Researcher: The target is a chorismate mutase from Sphingomonadaceae: MTDDPLAHWRDQIDEIDGQMVALLAKRFKITTDVGRWKAQNAVAPVDPDRERRQVERLHALASETGLSADFLERFLRIIIDEVVSHHRAIRDEDFEAPSPL

The starting design is a 78-residue minibinder: SSDDEEDNKRYKRVLKKMLKELDENETDENAELFADLKKIIRKLLKKLDDPDSDMSPEAAMAMFIAIVLMYVMFMFDN

This is the structural model for those sequences.
């Protein structure tokens, strides 16, 4: 074991980062399956009422955790935008877009 | 320090509540994903309760924040 506590902290953080990336990958796989179902069933990817309710719940979580509500809102927005973009790409694939060639 | 003890108390309280919420909202479709997150949550809880743990306050906070973000991704889906 080194006498450098900064190196030890970096190792712990690297492990946490790896676990987070692995779970993110699993989540996006599930999200891809949902997007295909929505495209096959003509369900729109965007649900503005659900998004509003999620922000309200997020503020409650921010209060409980002591984390910045603004930070959690921006994080959730990034995730939602990525999921919506992925769902729209699946739906457009079903319509067989014209070849650019 | 006393600030670190207060942070650890908050972490434990929130993490235990998250485990309960994950159990209450588990479905066949999310069971594997929730199980993975619950395992990570239990790992941090063990480290917070272990007097021999070499986890720094900074690592505890980083792990807690990562867990909160994963919980947001799972419980605030879309």

Where do they meet?

Modeller: The site is mostly helical, with hydrophobic target residues such as Trp9, Leu23, Leu58 and Phe75 alongside charged ones such as Asp17, Lys26 and Arg57. The binder meets it with three helices and adjoining loops. All structures and outcomes here are predicted rather than measured, and real binding may differ. Each trial is compared with the baseline, the best design so far.

Researcher: Would you expect F76H to help this binder engage the target?

Modeller: No, it is predicted to hinder engagement severely. Phe76, in the binder's tail, lies against target Gln54, Arg57, Leu58, Leu61 and Leu76. With histidine, no reliable complex emerges, suggesting that this leucine-rich patch needs a more hydrophobic ring.

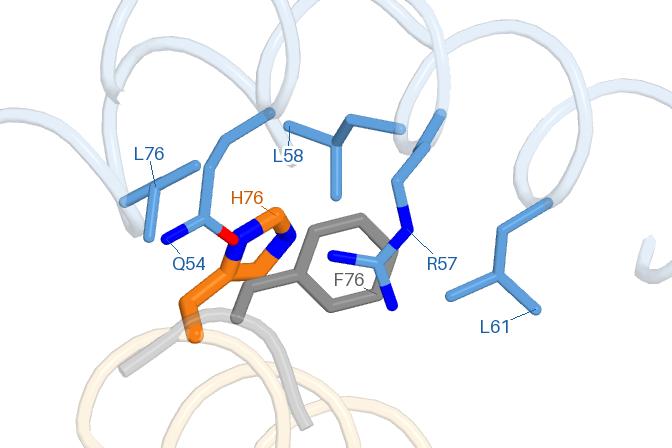
F76H overlaid on the baseline pose, with the old side chain gray, the new one orange, and target Gln54, Arg57, Leu58, Leu61 and Leu76 blue. Here and below, any dashes link polar atoms that lie close in one sampled model; the description keeps to bonds found in a majority of the models.

Researcher: Which better describes the M75W variant, a stronger binder than the baseline or a weaker one?

Modeller: A weaker one, by prediction. Met75, in binder helix 3, makes a backbone hydrogen bond to target Arg57. Tryptophan leaves the binder's placement uncertain, perhaps because its rigid bulk is hard to accommodate.

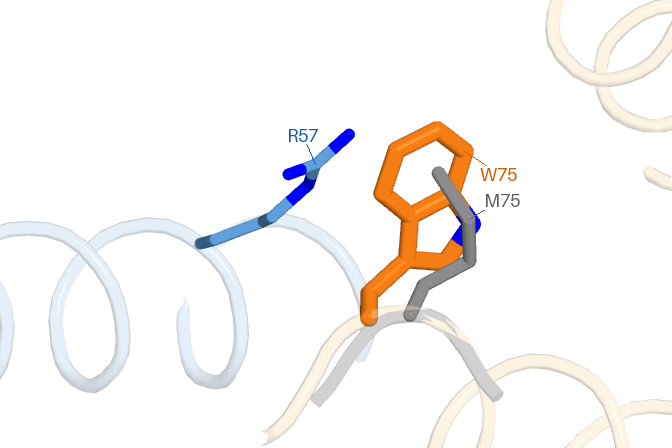
M75W beside target Arg57.

Researcher: Relative to the baseline, is D36S a tighter or a looser binder?

Modeller: Much looser, as modelled. Asp36, in binder helix 2, touches target Leu23 and forms a salt bridge with Lys26. Serine is shorter and uncharged, which may explain why the variant finds no convincing position on the target.

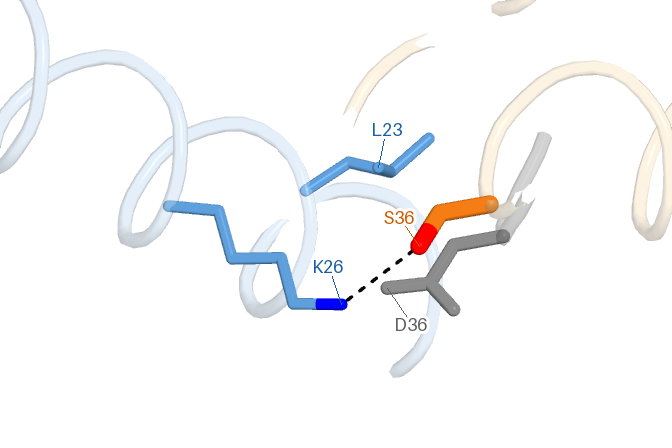
D36S with target Leu23 and Lys26.

Researcher: Does S56P reduce affinity for the target?

Modeller: No, predicted affinity increases, and this becomes the baseline. Proline gives up this loop serine's hydrogen bond to target Trp9 but still rests against the ring. Binder Asp54 switches its hydrogen bond from target His8 to Trp9, and binder Lys47 gains one to target Gln12. Proline restricts the backbone, so it may hold the loop in a useful shape.

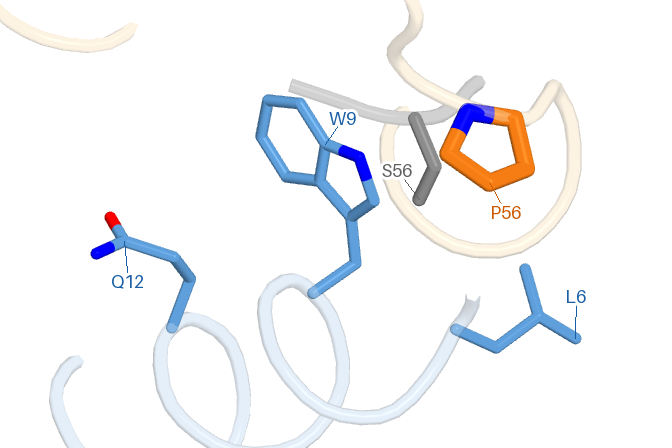
S56P near target Leu6, Trp9 and Gln12.

Researcher: Does M55L bind less well than that new baseline?

Modeller: Yes, it is expected to bind less well. The binder's loop Met55 leans on target Trp9, whereas leucine only grazes Gln12, and the new hydrogen bonds from binder Lys47 and Asp54 disappear. Methionine's longer, unbranched chain probably reaches the ring more easily.

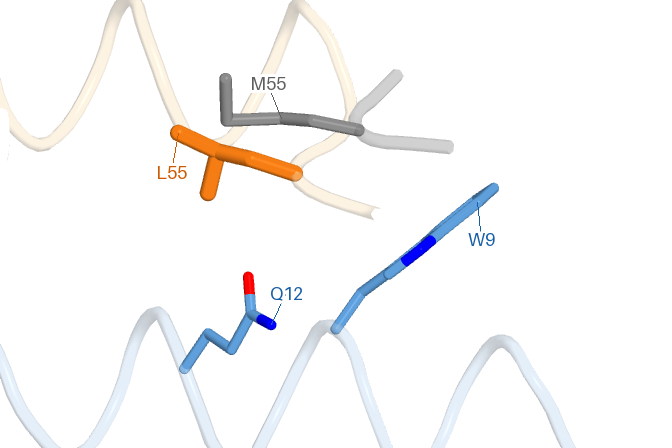
M55L with target Trp9 and Gln12.

Researcher: Would you expect A66W to help engagement?

Modeller: No, the prediction is that it hinders it. Ala66, in binder helix 3, touches target Ile16. Tryptophan instead meets target Met20 and hydrogen bonds to Asp17, but binder Leu33, Ile40 and Met63 each lose some packing. The large ring may displace its neighbours.

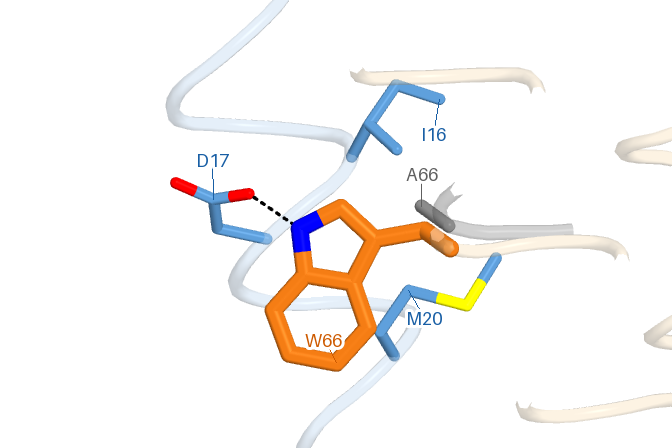
A66W among target Ile16, Asp17 and Met20.

Researcher: Is D36E better described as a stronger binder or a weaker one?

Modeller: Neither; computed binding is about equivalent, so the binder keeps Asp36. Glutamate preserves both the contact with target Leu23 and the salt bridge to Lys26. Taken with the serine result, this suggests that negative charge matters more than exact length.

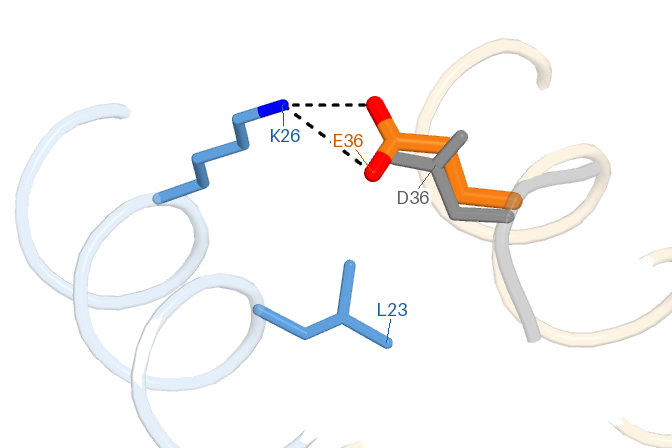
D36E beside target Leu23 and Lys26.

Researcher: Compared with the baseline, is A66R tighter or looser?

Modeller: Tighter in the prediction, and it is carried forward. Where alanine touches target Ile16, arginine extends along Ile13, Ile16, Asp17 and Met20, forming a salt bridge with Asp17, although other binder residues give up contact with Ile16. Unlike tryptophan, it can probably bend along the hydrophobic surface while delivering a complementary charge.

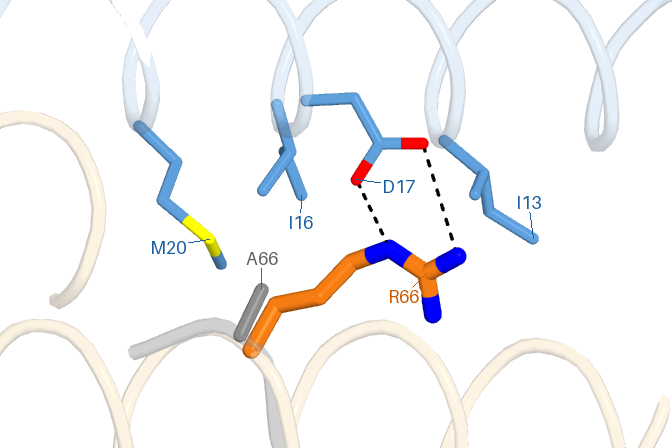
A66R with target Ile13, Ile16, Asp17 and Met20.

Researcher: Does V72W reduce affinity?

Modeller: Yes, modelled affinity falls sharply. Val72, in binder helix 3, nestles among target Leu58, Phe75 and Leu76. Tryptophan keeps Leu58 but trades the others for Leu61, and binder Phe76 loses target Arg57 and Leu58. The space seems too small for it.

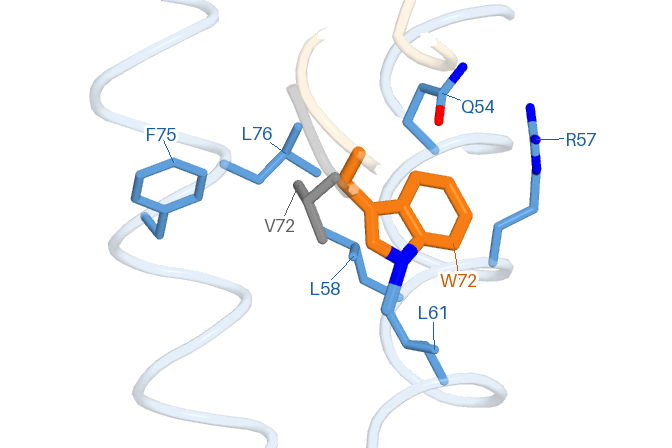
V72W among target Leu58, Leu61, Phe75 and Leu76.

Researcher: Does M73D bind less well than the baseline?

Modeller: Yes, far less well by prediction. Met73, also in binder helix 3, contacts target Leu24, Phe75 and Ile79, with a backbone hydrogen bond to Arg27. Aspartate yields no dependable complex, plausibly because burying a charge among hydrophobic residues is costly.

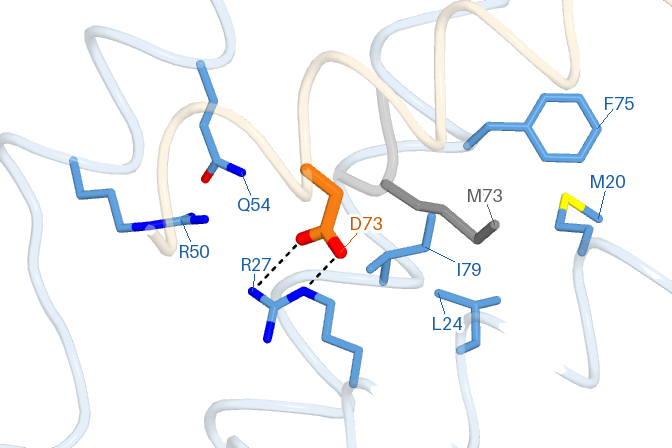
M73D near target Leu24, Arg27, Phe75 and Ile79.

Researcher: Should E32D help the binder engage?

Modeller: No, predicted engagement is essentially unaffected, and the baseline stands. Glu32, in binder helix 2, only brushes target Lys26 here, and aspartate makes no lasting contact, so there is apparently little to lose.

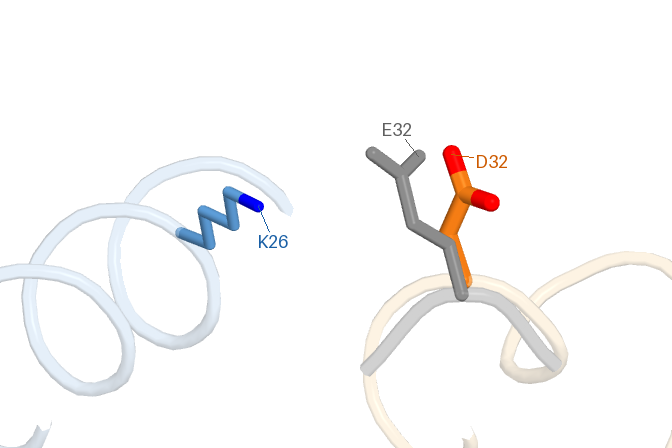
E32D near target Lys26.

Researcher: Does Y71E make a stronger binder or a weaker one?

Modeller: A weaker one, as computed. Tyr71, in binder helix 3, covers target Leu61. Glutamate instead forms a salt bridge with target Arg57, which loses its backbone hydrogen bond with binder Met75. The new charge pair seems not to repay those losses.

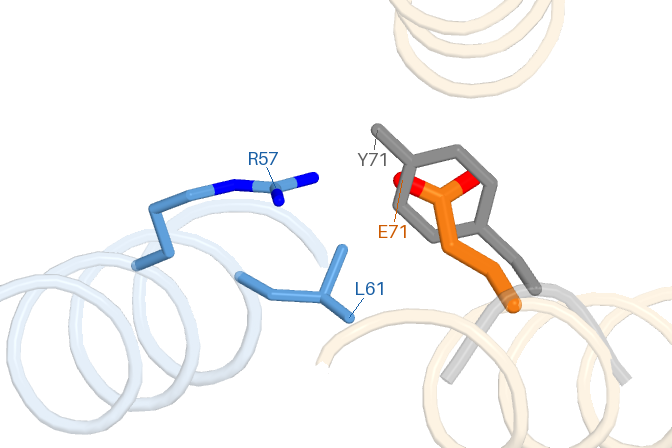
Y71E with target Arg57 and Leu61.

Researcher: With E29L, I65T and F74L together, is binding tighter or looser?

Modeller: It is predicted to be tighter, and all three join the baseline. In binder helix 2, Glu29 hardly reaches target Ile30, while leucine settles against Val34. In helix 3, threonine at 65 retains isoleucine's contact with target Leu67, and leucine at 74 keeps target Leu23 but drops Arg27. Binder Leu33 also gains target Leu23. Added hydrophobic contact may help, but no single mutation can be credited.

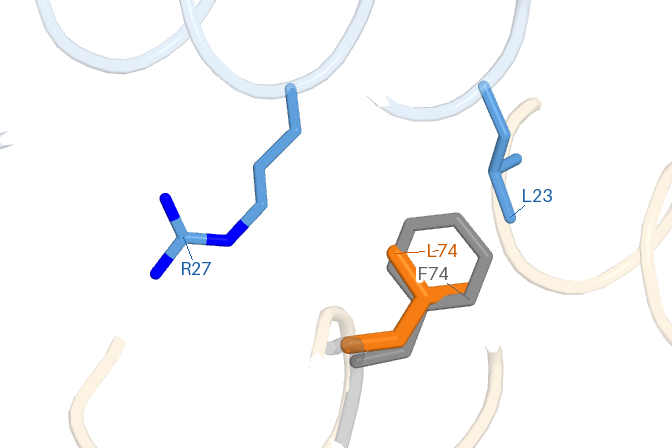
F74L beside target Leu23 and Arg27.

Researcher: Does V14N lower affinity?

Modeller: No, expected affinity stays about level, and valine remains. Val14, in binder helix 1, touches target Glu64. Asparagine hydrogen bonds to that residue's backbone and meets target Thr65, while binder Lys17 loses its packing against Glu64. These changes may cancel.

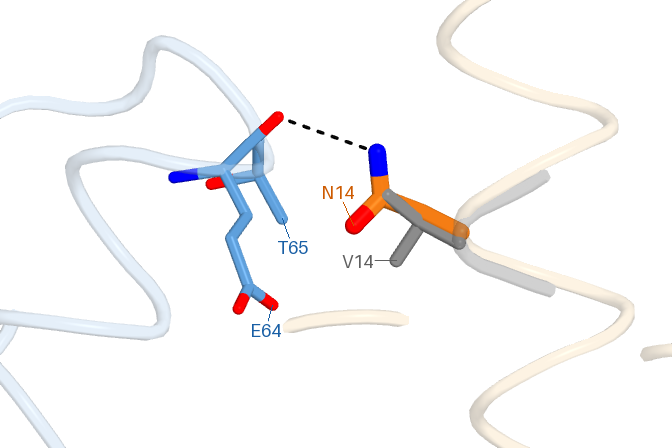
V14N with target Glu64 and Thr65.

Researcher: Does the variant combining E5D, R66A and L74M bind less well?

Modeller: Yes, less well as modelled. Binder position 5, in helix 1, has no stable target contact either way, and methionine at 74 touches target Leu23 as leucine does. Alanine at 66 keeps only target Ile16, forfeiting the Asp17 salt bridge. That is the likeliest cause given the A66R trial, though this combination does not isolate it.

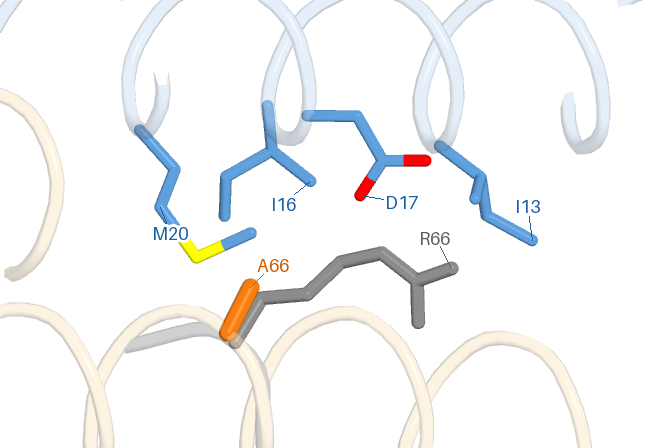
R66A with target Ile13, Ile16, Asp17 and Met20.

Researcher: Would you expect R13H, V72Y and N78W together to help engagement?

Modeller: No, they are predicted to hinder it greatly. Binder position 13, in helix 1, makes no steady contact before or after. At the tail, Asn78 skims target Arg27 and Arg50, whereas tryptophan lies on Arg27, Ile30 and Thr31. Tyrosine at 72 exchanges target Phe75 for Leu61, which binder Tyr71 and Phe76 both lose. Crowding would fit the V72W result, but the other mutations may contribute.

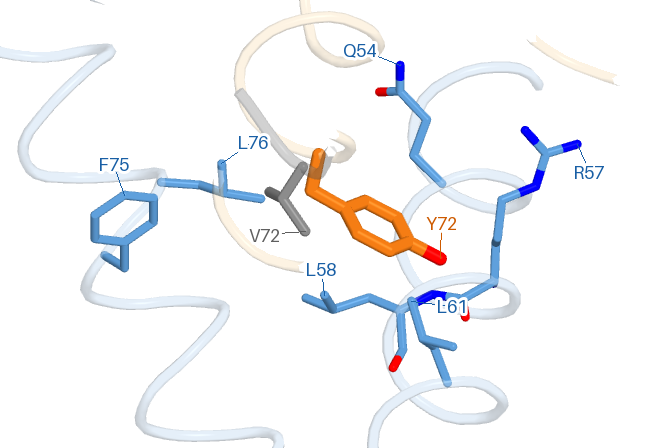
V72Y among target Leu58, Leu61, Phe75 and Leu76.

Researcher: Is D54S a stronger or a weaker binder than the baseline?

Modeller: Neither; predicted binding is comparable, so it is not kept. The binder's loop Asp54 rests on target Trp9, which serine scarcely reaches. That contact appears dispensable.

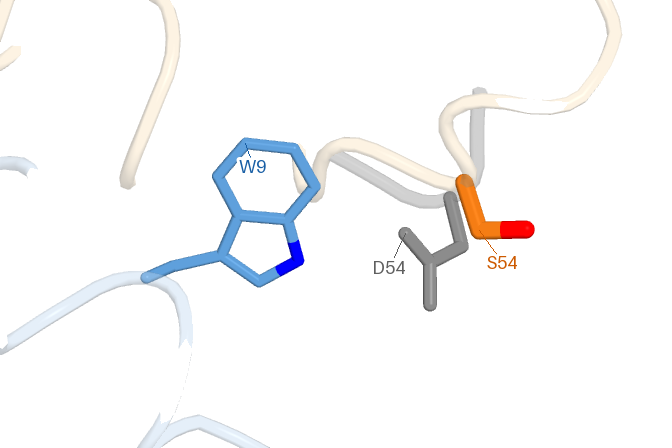
D54S beside target Trp9.

Researcher: Which design is best overall?

Modeller: The one carrying E29L, S56P, I65T, A66R and F74L, which is predicted to bind far better than the start and has a confidently modelled interface: SSDDEEDNKRYKRVLKKMLKELDENETDLNAELFADLKKIIRKLLKKLDDPDSDMPPEAAMAMFTRIVLMYVMLMFDN

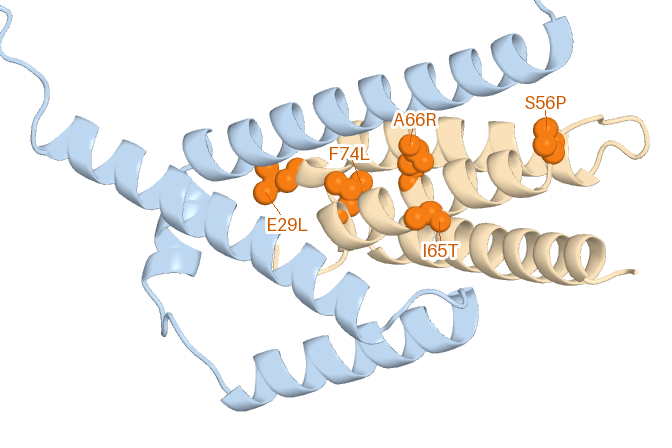
The final complex, with the target pale blue, the binder pale orange and side chains that differ from the start as orange spheres.

Researcher: What does this target want from a binder?

Modeller: The predictions favor a hydrophobic core on binder helix 3 and the tail: compact Val72, flexible Met73 and aromatic Phe76, facing the target's leucines and Phe75. Around it, they favor an acidic side chain at binder position 36 for target Lys26, and arginine at 66 for target Asp17 and its hydrophobic neighbours. Target Trp9 seems well served by binder Met55 and Pro56. The binder's Leu29, Thr65 and Leu74 are supported only as a set, while positions 14, 32 and 54 tolerate the substitutions tried.

They argue against large rings at binder positions 66, 72 and 75, and against making 71, 73 or 76 more polar. Removing the charge at 36 or swapping Met55 for leucine also looks costly. A new hydrogen bond or salt bridge is not enough in itself, and has to be weighed against the packing it displaces.